Student: An arginine juts from a helix of RcdA, the alphaproteobacterial regulator of CtrA degradation, beside a largely nonpolar stretch of surface. How does a 64-residue minibinder meet this site?

The target sequence is: MAADWVETKTFDTVFATNIALLTETRDYLQRNLARGQTEPNDPIAKLTATREASRLTALLAETMSWLLLNKAVNNSEVPLDTLLEEASGLCQNIGASDADAPEIVPDLPEELEDLYSKSLNLFSSVRTILASARSAAN

The starting binder is: MGFKGKIAKKVIKIAKKFSTPKGRENLVEDAEILYEVFVSLQENNPDASADPKEIEKALDEILD

Backbone model:
């Protein structure tokens, strides 16, 4: 069944990882906006980093919505079609394959580049789960 | 629609809000609320007494 994995350790790990990444990205934005150690002499670089951190937050939130829909479908609260629609939208944003994954913008601060890399690994795991469900159905 | 379904649909709307520059104007505050909600929704959370109505209210504050 499409949402059976909700009760596994794999789901718990993906759920917790997504929350941790969302928290780290929020903390990055908070520090970057607070102007602590930021480099005000390159305002374009600062705007780029803020935009990319904000974009990452949106992707993590959409991934969370998909995880929560899995829980709702598993509890018979939401029809499967709703989950399939969200899964399709998520694949458009995180990429349907590793080759389609979002590219890390060049010259980002090291901390933000690391957050992106970890998030891309999470998105790869999500795609693997979606592909496994599709293969099992065939 | 049950509680989990309501929460999931509200989070979908929040993710769509964040897809625009205007929707990201309060992103740090919104993300803090999302973190607290998501932690309270984890299985085996010792704080299992999270009030469903408080969770819905918190998400609605983001959507306002």
């Amino acid at each position: 069944m499409a949402a059976d994995w909700v009760e596994t350790k794999t789901f718990d790990t993906v759920f917790a990882t997504n929350i941790a990444l969302l928290t780290e990205t929020r903390d990055y934005l908070q520090r970057n906006l607070a102007r602590g150690q930021t480099e005000p002499n390159d305002p374009i670089a600062k705007l780029t980093a803020t935009r990319e951190a904000s974009r990452l937050t949106a992707l993590l939130a959409e991934t969370m919505s998909w995880l929560l829909l899995n829980k709702a479908v598993n509890n018979s609260e939401v029809p499967l079609d709703t989950l399939l629609e969200e899964a399709s939208g998520l694949c458009q944003n995180i990429g349907a394959s590793d080759a389609d994954a979002p590219e890390i913008v060049p010259d980002l601060p090291e901390e933000l580049e690391d957050l992106y890399s970890k998030s891309l690994n999470l998105f790869s795991s999500v795609r693997t789960i979606l592909a496994s469900a599709r293969s099992a159905a065939n | 629609m049950g509680f989990k379904g309501k929460i999931a649909k509200k989070v979908i709307k929040i993710a769509k809000k964040f897809s625009t520059p205007k929707g990201r104007e309060n992103l740090v505050e919104d993300a803090e609320i999302l973190y607290e909600v998501f932690v309270s929704l984890q299985e085996n959370n010792p704080d299992a007494s999270a009030d469903p109505k408080e969770i819905e209210k918190a998400l609605d504050e983001i959507l306002d």

Tutor: The structures and binding effects here are all computed, and none has been tested by experiment. That arginine is target R26, which forms a salt bridge with E32 on the binder's second helix. Further along that helix, binder F38 lies against target I19, L22, M64 and L68. The binder's first helix runs past target A61, S65 and L69, and its backbone at positions 3 to 5 hydrogen-bonds to target E77.

Student: Take that as the parent sequence, to be replaced whenever a design improves on it. Is E32D expected to keep, gain or lose binding?

Tutor: It is likely to keep it. Aspartate is one carbon shorter than glutamate, but it preserves the salt bridge to target R26 and also rests against that residue. Either acid seems able to reach. The parent sequence stays.

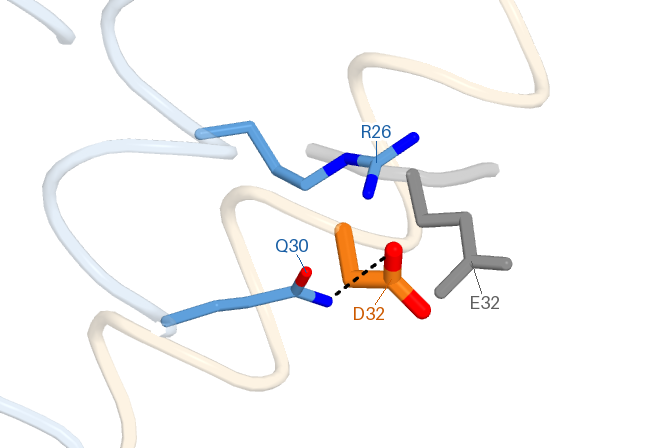
E32D is shown near target R26 and Q30, with the old side chain gray, the new one orange and target residues blue. Throughout, dashed lines are the polar contacts of just the one model drawn; a bond that most other predictions lack is treated as absent in the text.

Student: What happens to binding with F38Y?

Tutor: Predicted binding decreases. The phenylalanine sits among target I19, L22, M64 and L68, where an added hydroxyl might be buried without a partner. That is only an inference, since the tyrosine design cannot be placed reliably on the target.

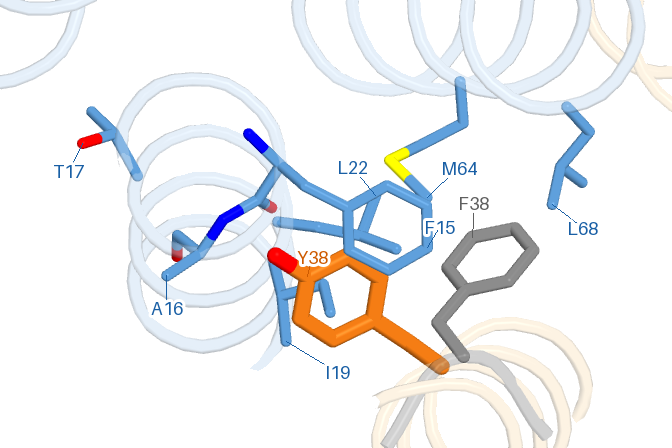
F38Y is overlaid on the earlier design's pose, near target I19, L22, M64 and L68.

Student: Does V28R give the target a stronger partner?

Tutor: No, a far weaker one is predicted. Binder V28, on the second helix, fits against target L29 and Q30. A long, charged arginine may be hard to accommodate there, though this design yields no trustworthy arrangement from which to read new contacts.

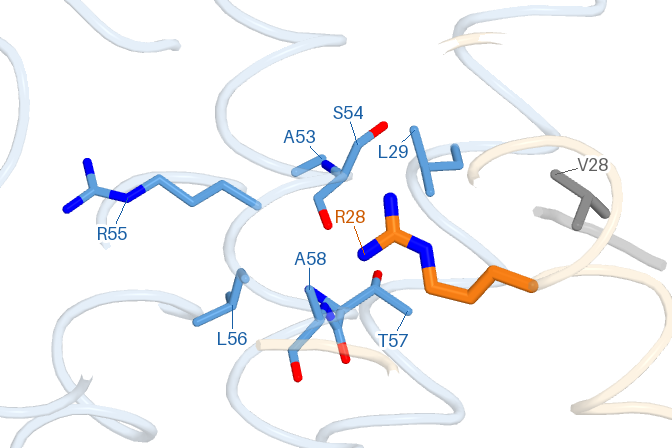
V28R is overlaid on the earlier design's pose, near target L29, S54 and T57.

Student: Does K4F make a better or a worse binder?

Tutor: A far better one, by prediction, and it becomes the parent sequence. Near the start of the first helix, both residues lie against target K71, A72 and E77 and make the backbone hydrogen bond to E77. With the partners unchanged, the contacts alone don't explain the gain. Plausibly the ring covers A72 and the carbon chain of K71 better, while removing a positive charge beside that target lysine.

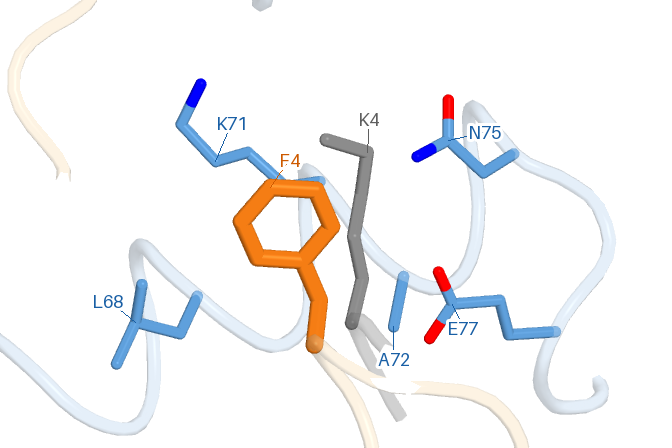
K4F is shown with target K71, A72 and E77.

Student: Does Y35L+D51S retain less affinity than this parent sequence?

Tutor: No, it is predicted to hold more, and both mutations carry forward. On the second helix, Y35 touches target I19, T23 and R26, whereas leucine exchanges I19 for L22, perhaps settling better against the target helix. Binder I12 loses its contact with target S65. Loop position 51 has no lasting target contact with either residue, but the mutations arrive together, so neither gets sole credit.

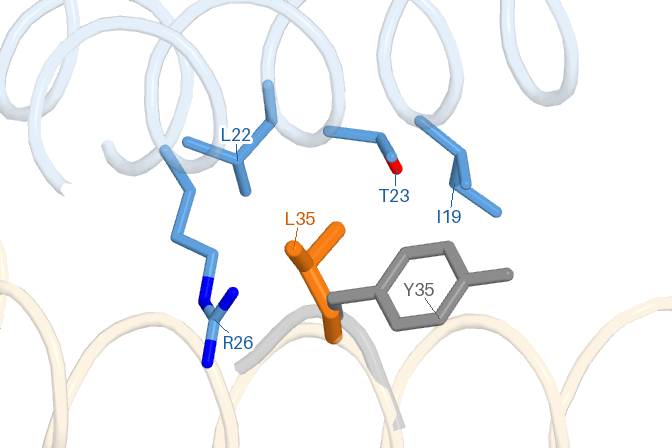
Y35L is shown with target I19, L22, T23 and R26.

Student: Is I12K likely to keep, gain or lose binding?

Tutor: It is expected to keep it, so the parent sequence stands. On the first helix, I12 leans on target E62, while lysine instead forms a salt bridge with target E86. The cost of taking water away from both charges may cancel the benefit of pairing them.

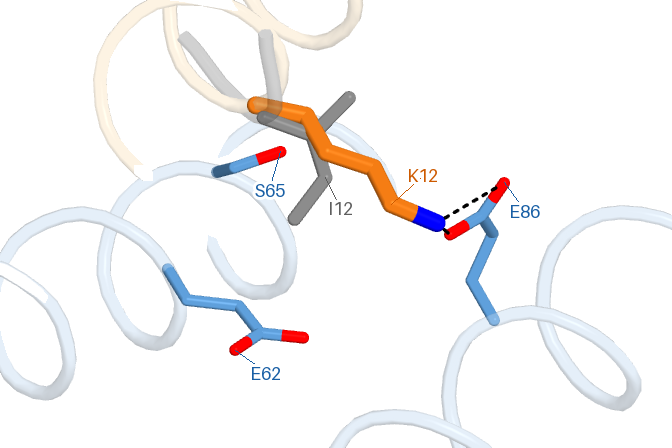
I12K is shown with target E62, S65 and E86.

Student: What does R24F do to binding?

Tutor: Modeled binding decreases. Binder R24, on the second helix, touches target S54. Phenylalanine keeps that contact and adds target T50 and R51, and the first helix gains contacts too, including a backbone hydrogen bond between binder F18 and target S54. These additions don't explain the loss, although such polar surroundings may suit arginine better.

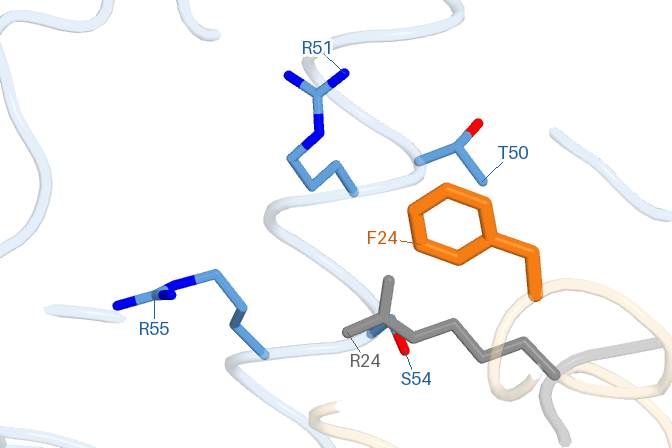
R24F is shown with target T50, R51 and S54.

Student: Is V28A+Q42M a stronger partner for the target?

Tutor: No, an equivalent one is predicted, and it isn't adopted. Alanine keeps target L29, gives up R26 and Q30, and picks up A34. In the binder's loop, methionine lies on target F15 and I19 just as glutamine does. Elsewhere, binder F4, I7 and A8 gain contacts while A15 and A31 lose some, so gains and losses may balance.

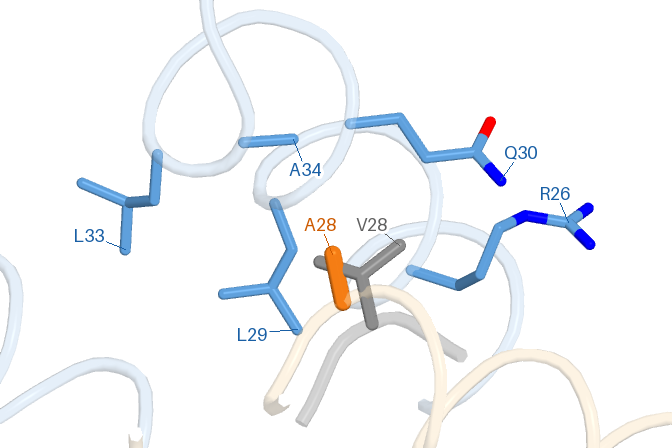
V28A is shown with target R26, L29, Q30 and A34.

Student: Is the binder better or worse with E32K+L41G?

Tutor: It is computed to be far worse. In the current parent sequence, E32 rests against target R26; lysine hardly reaches it and brings a like charge. Binder L41 grazes target F15 and L68, and glycine loses that touch and may loosen the second helix. Either mutation could be responsible, and a contact gained between binder F38 and target L68 doesn't rescue the design.

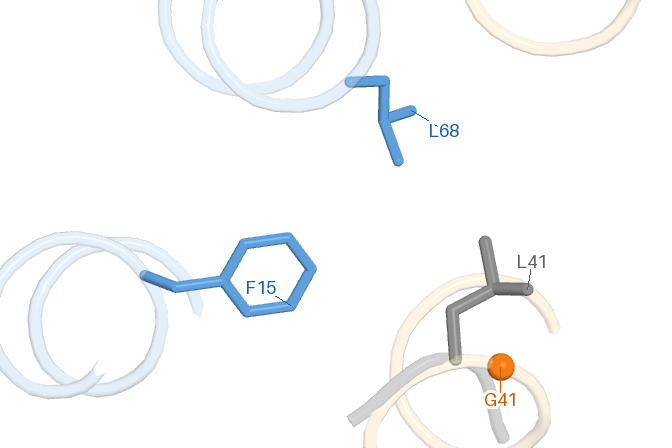
L41G is shown with target F15 and L68.

Student: Does R24F+E43P retain less affinity than the parent sequence?

Tutor: Yes, it is predicted to retain less. Binder F24 adds target R51 to the S54 contact. Proline in the loop removes the like-charge approach of binder E43 to target D12 and touches target F11 and F15. That sounds helpful, but R24F already fares worse alone, and proline doesn't make up for it.

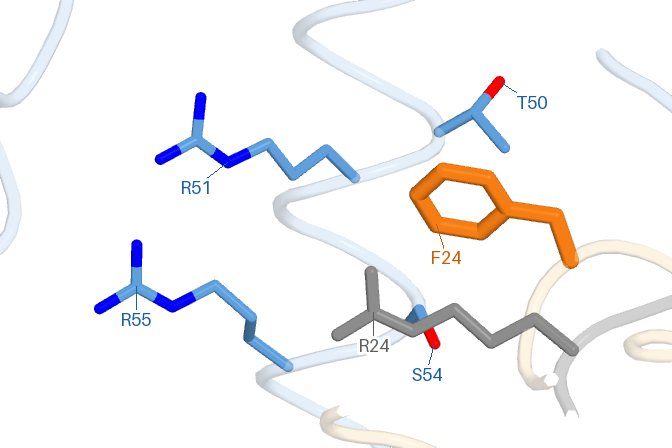
R24F is shown beside target R51, S54 and R55.

Student: Should E32M+L34V keep, gain or lose binding?

Tutor: It is likely to lose binding. Methionine removes the negative charge next to target R26 and only brushes that residue. Binder L34 just reaches target A61, whereas valine makes no consistent contact and is less suited to a helix. Lost attraction and a less stable second helix are both possible causes.

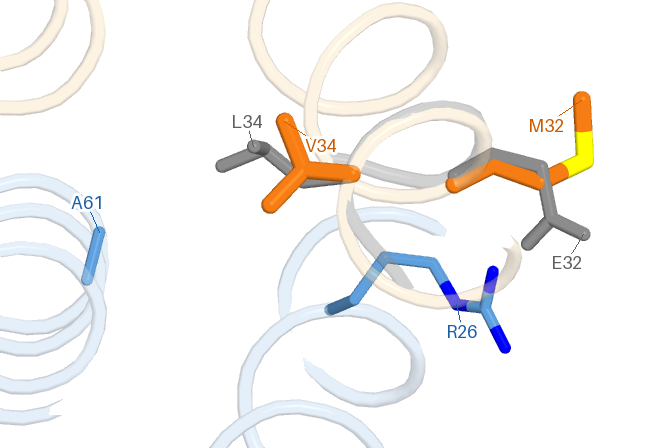
E32M+L34V is shown with target R26 and A61.

Student: What happens with R24F+A31L?

Tutor: Predicted binding stays put, and so does the parent sequence. Binder F24 now touches target T50 in place of S54. On the second helix, leucine keeps the contact A31 has with target R26 and extends to T57. Since R24F alone is unfavorable, the leucine may be compensating in this combination.

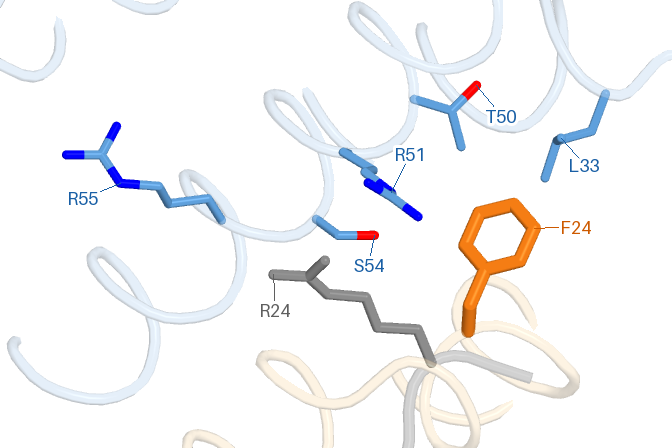
R24F is shown with target L33, T50, R51 and S54.

Student: Does E43H+N44L give the target a stronger partner?

Tutor: No, a weaker one is expected. Histidine removes the binder's negative charge near target D12, but neither new loop residue settles against the target, and N44 has no regular contact to lose. The contacts leave this loss unexplained.

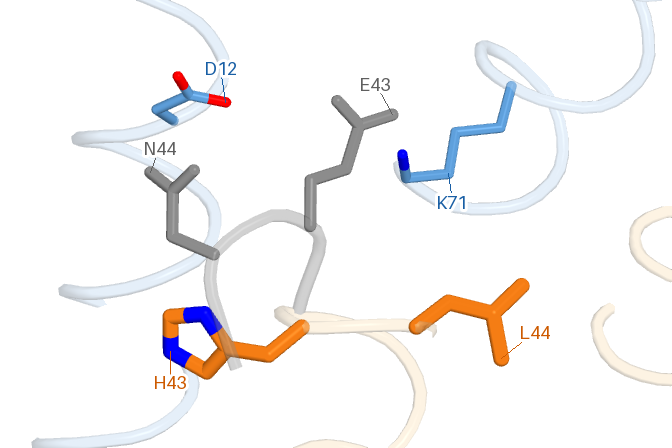
E43H+N44L is shown with target D12 and K71.

Student: Does F4Y turn this into a better or a worse binder?

Tutor: A worse one, in the prediction. Tyrosine keeps target K71, A72 and E77, including the backbone hydrogen bond, and adds L68 and N75. The first helix gains other contacts, while binder V28 loses target Q30 and binder A31 loses target R26. Accommodating the hydroxyl may shift the binder at the second helix's expense.

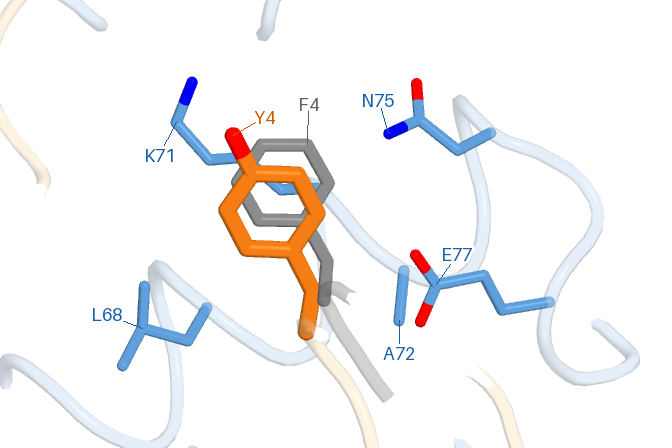
F4Y is shown with target L68, K71, A72, N75 and E77.

Student: Does F4I+L35I retain less affinity?

Tutor: Yes, its modeled affinity is lower. Binder I4 keeps the phenylalanine's partners and adds target L68, while I35 meets target L22, T23 and R26 as leucine does. No partner is lost, so shape may be the issue: isoleucine branches near the backbone and fills space differently from a ring or a leucine. This pair alone cannot say which position matters.

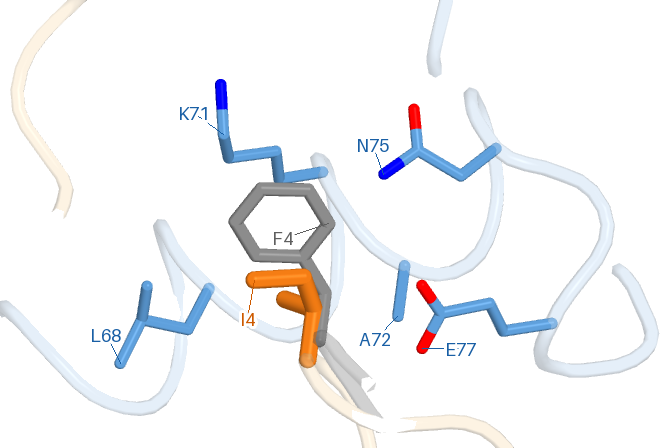
F4I is shown with target L68, K71, A72 and E77.

Student: Is A31L alone expected to keep, gain or lose binding?

Tutor: It is likely to keep it. Alanine touches only target R26, and leucine also reaches L22 and T57. There seems to be room for a larger side chain, but filling it brings no clear benefit with binder R24 present, so A31 stays.

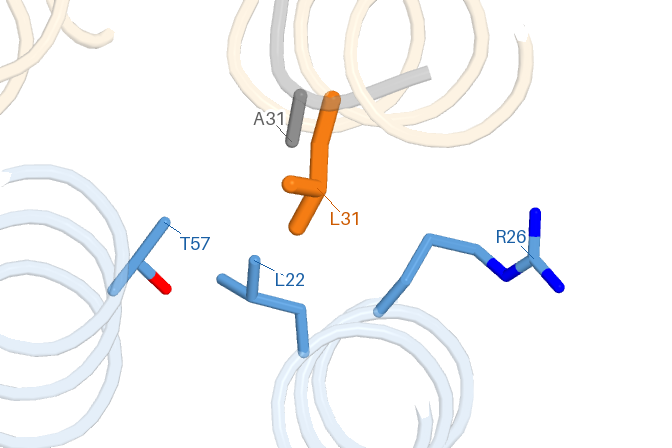
A31L is shown with target L22, R26 and T57.

Student: What happens to binding with L35I by itself?

Tutor: Predicted binding holds steady, and the parent sequence keeps leucine. Both side chains lie against target L22, T23 and R26. This tolerance points to F4I as the likely cause of the loss in F4I+L35I.

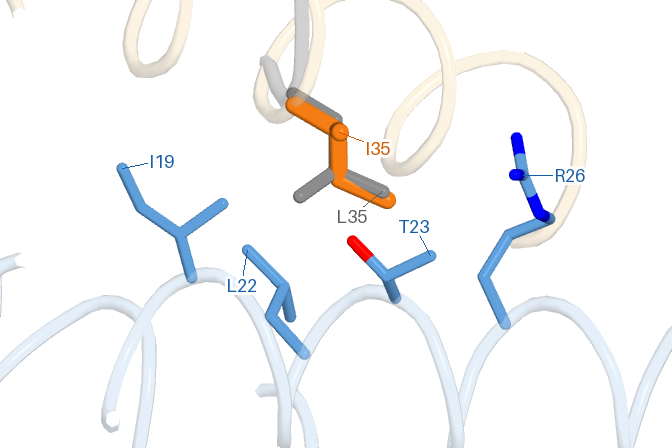
L35I is shown with target L22, T23 and R26.

Student: Is V11H+E32Q a stronger partner than the parent sequence?

Tutor: No, it is predicted to be weaker. On the first helix, histidine keeps valine's contact with target S65, adds a backbone hydrogen bond to it and reaches L68. Glutamine hydrogen-bonds to target R26 but lacks glutamate's charge. Meanwhile binder F4, A15 and F18 lose packing against target E77, A61 and T57, respectively. A displaced first helix or the missing charge could outweigh the new bonds.

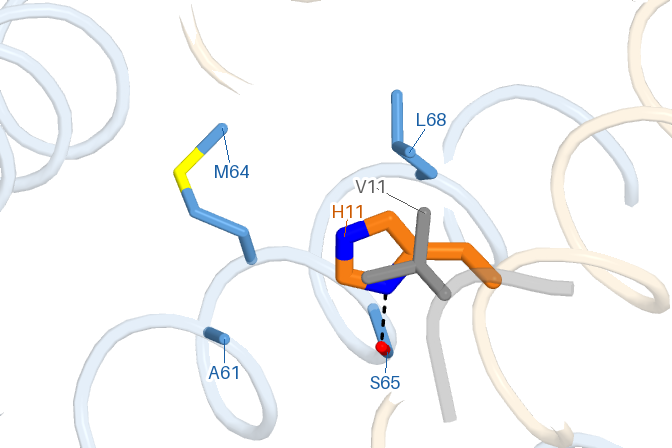
V11H is shown with target A61, S65 and L68.

Student: Does I12M+F38W make a better or a worse binder?

Tutor: A worse one is expected. Methionine keeps target E62 and adds S65 and E86. Tryptophan keeps target I19 and M64 and gains F15 and L68, but loses L22. The larger ring may fit less snugly, which would agree with F38Y, though its effect isn't isolated here.

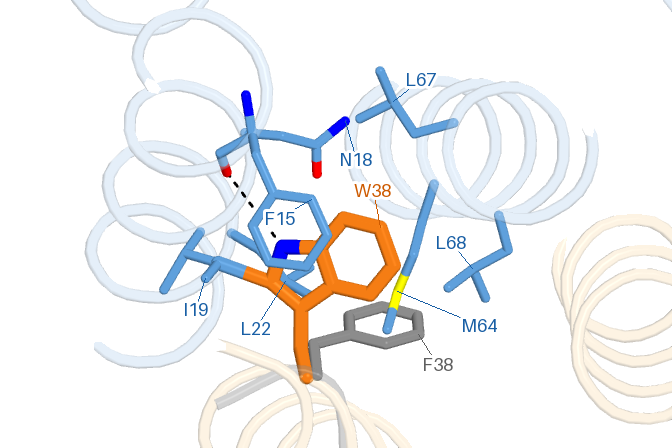
F38W is shown with target F15, I19, L22, M64 and L68.

Student: Which design comes out best overall?

Tutor: The one carrying K4F+Y35L+D51S. It is predicted to bind far better than the starting binder, and its interface is modeled with confidence.

Its sequence is: MGFFGKIAKKVIKIAKKFSTPKGRENLVEDAEILLEVFVSLQENNPDASASPKEIEKALDEILD

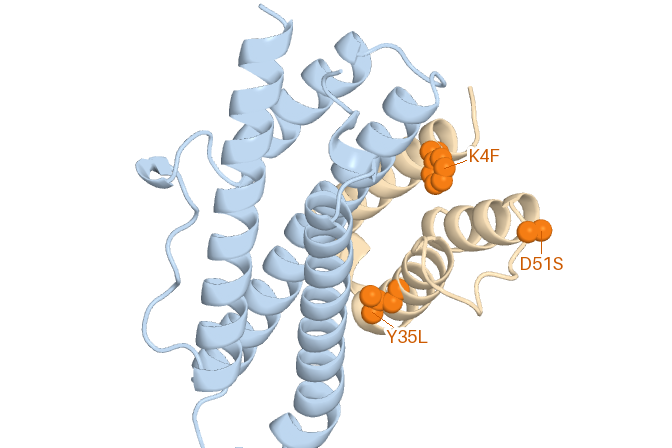
The whole final complex is shown with the target pale blue, the binder pale orange and the side chains changed by K4F+Y35L+D51S as orange spheres.

Student: So what does this target want from a binder?

Tutor: The predictions favor two helices presenting nonpolar side chains of well-matched size. On the binder's first helix, they favor phenylalanine at position 4, against target K71, A72 and E77, with the nearby backbone hydrogen-bonded to E77. Lysine, tyrosine and probably isoleucine serve less well there.

On the second helix, they favor phenylalanine at 38 against target I19, L22 and M64, leucine or isoleucine at 35, and a small nonpolar residue at 28 beside target L29. An acid at 32 appears to suit target R26, although every design that removes it also carries another mutation. Arginine is preferred to phenylalanine at 24 unless leucine occupies 31, and positions 12 and 31 allow some variety.

The predictions argue against arginine at 28, rings larger than phenylalanine at 38, and lysine at 32 combined with glycine at 41. They also caution against judging a mutation by the contacts it adds: at this site, several designs touch more of the target and are still predicted to bind less well.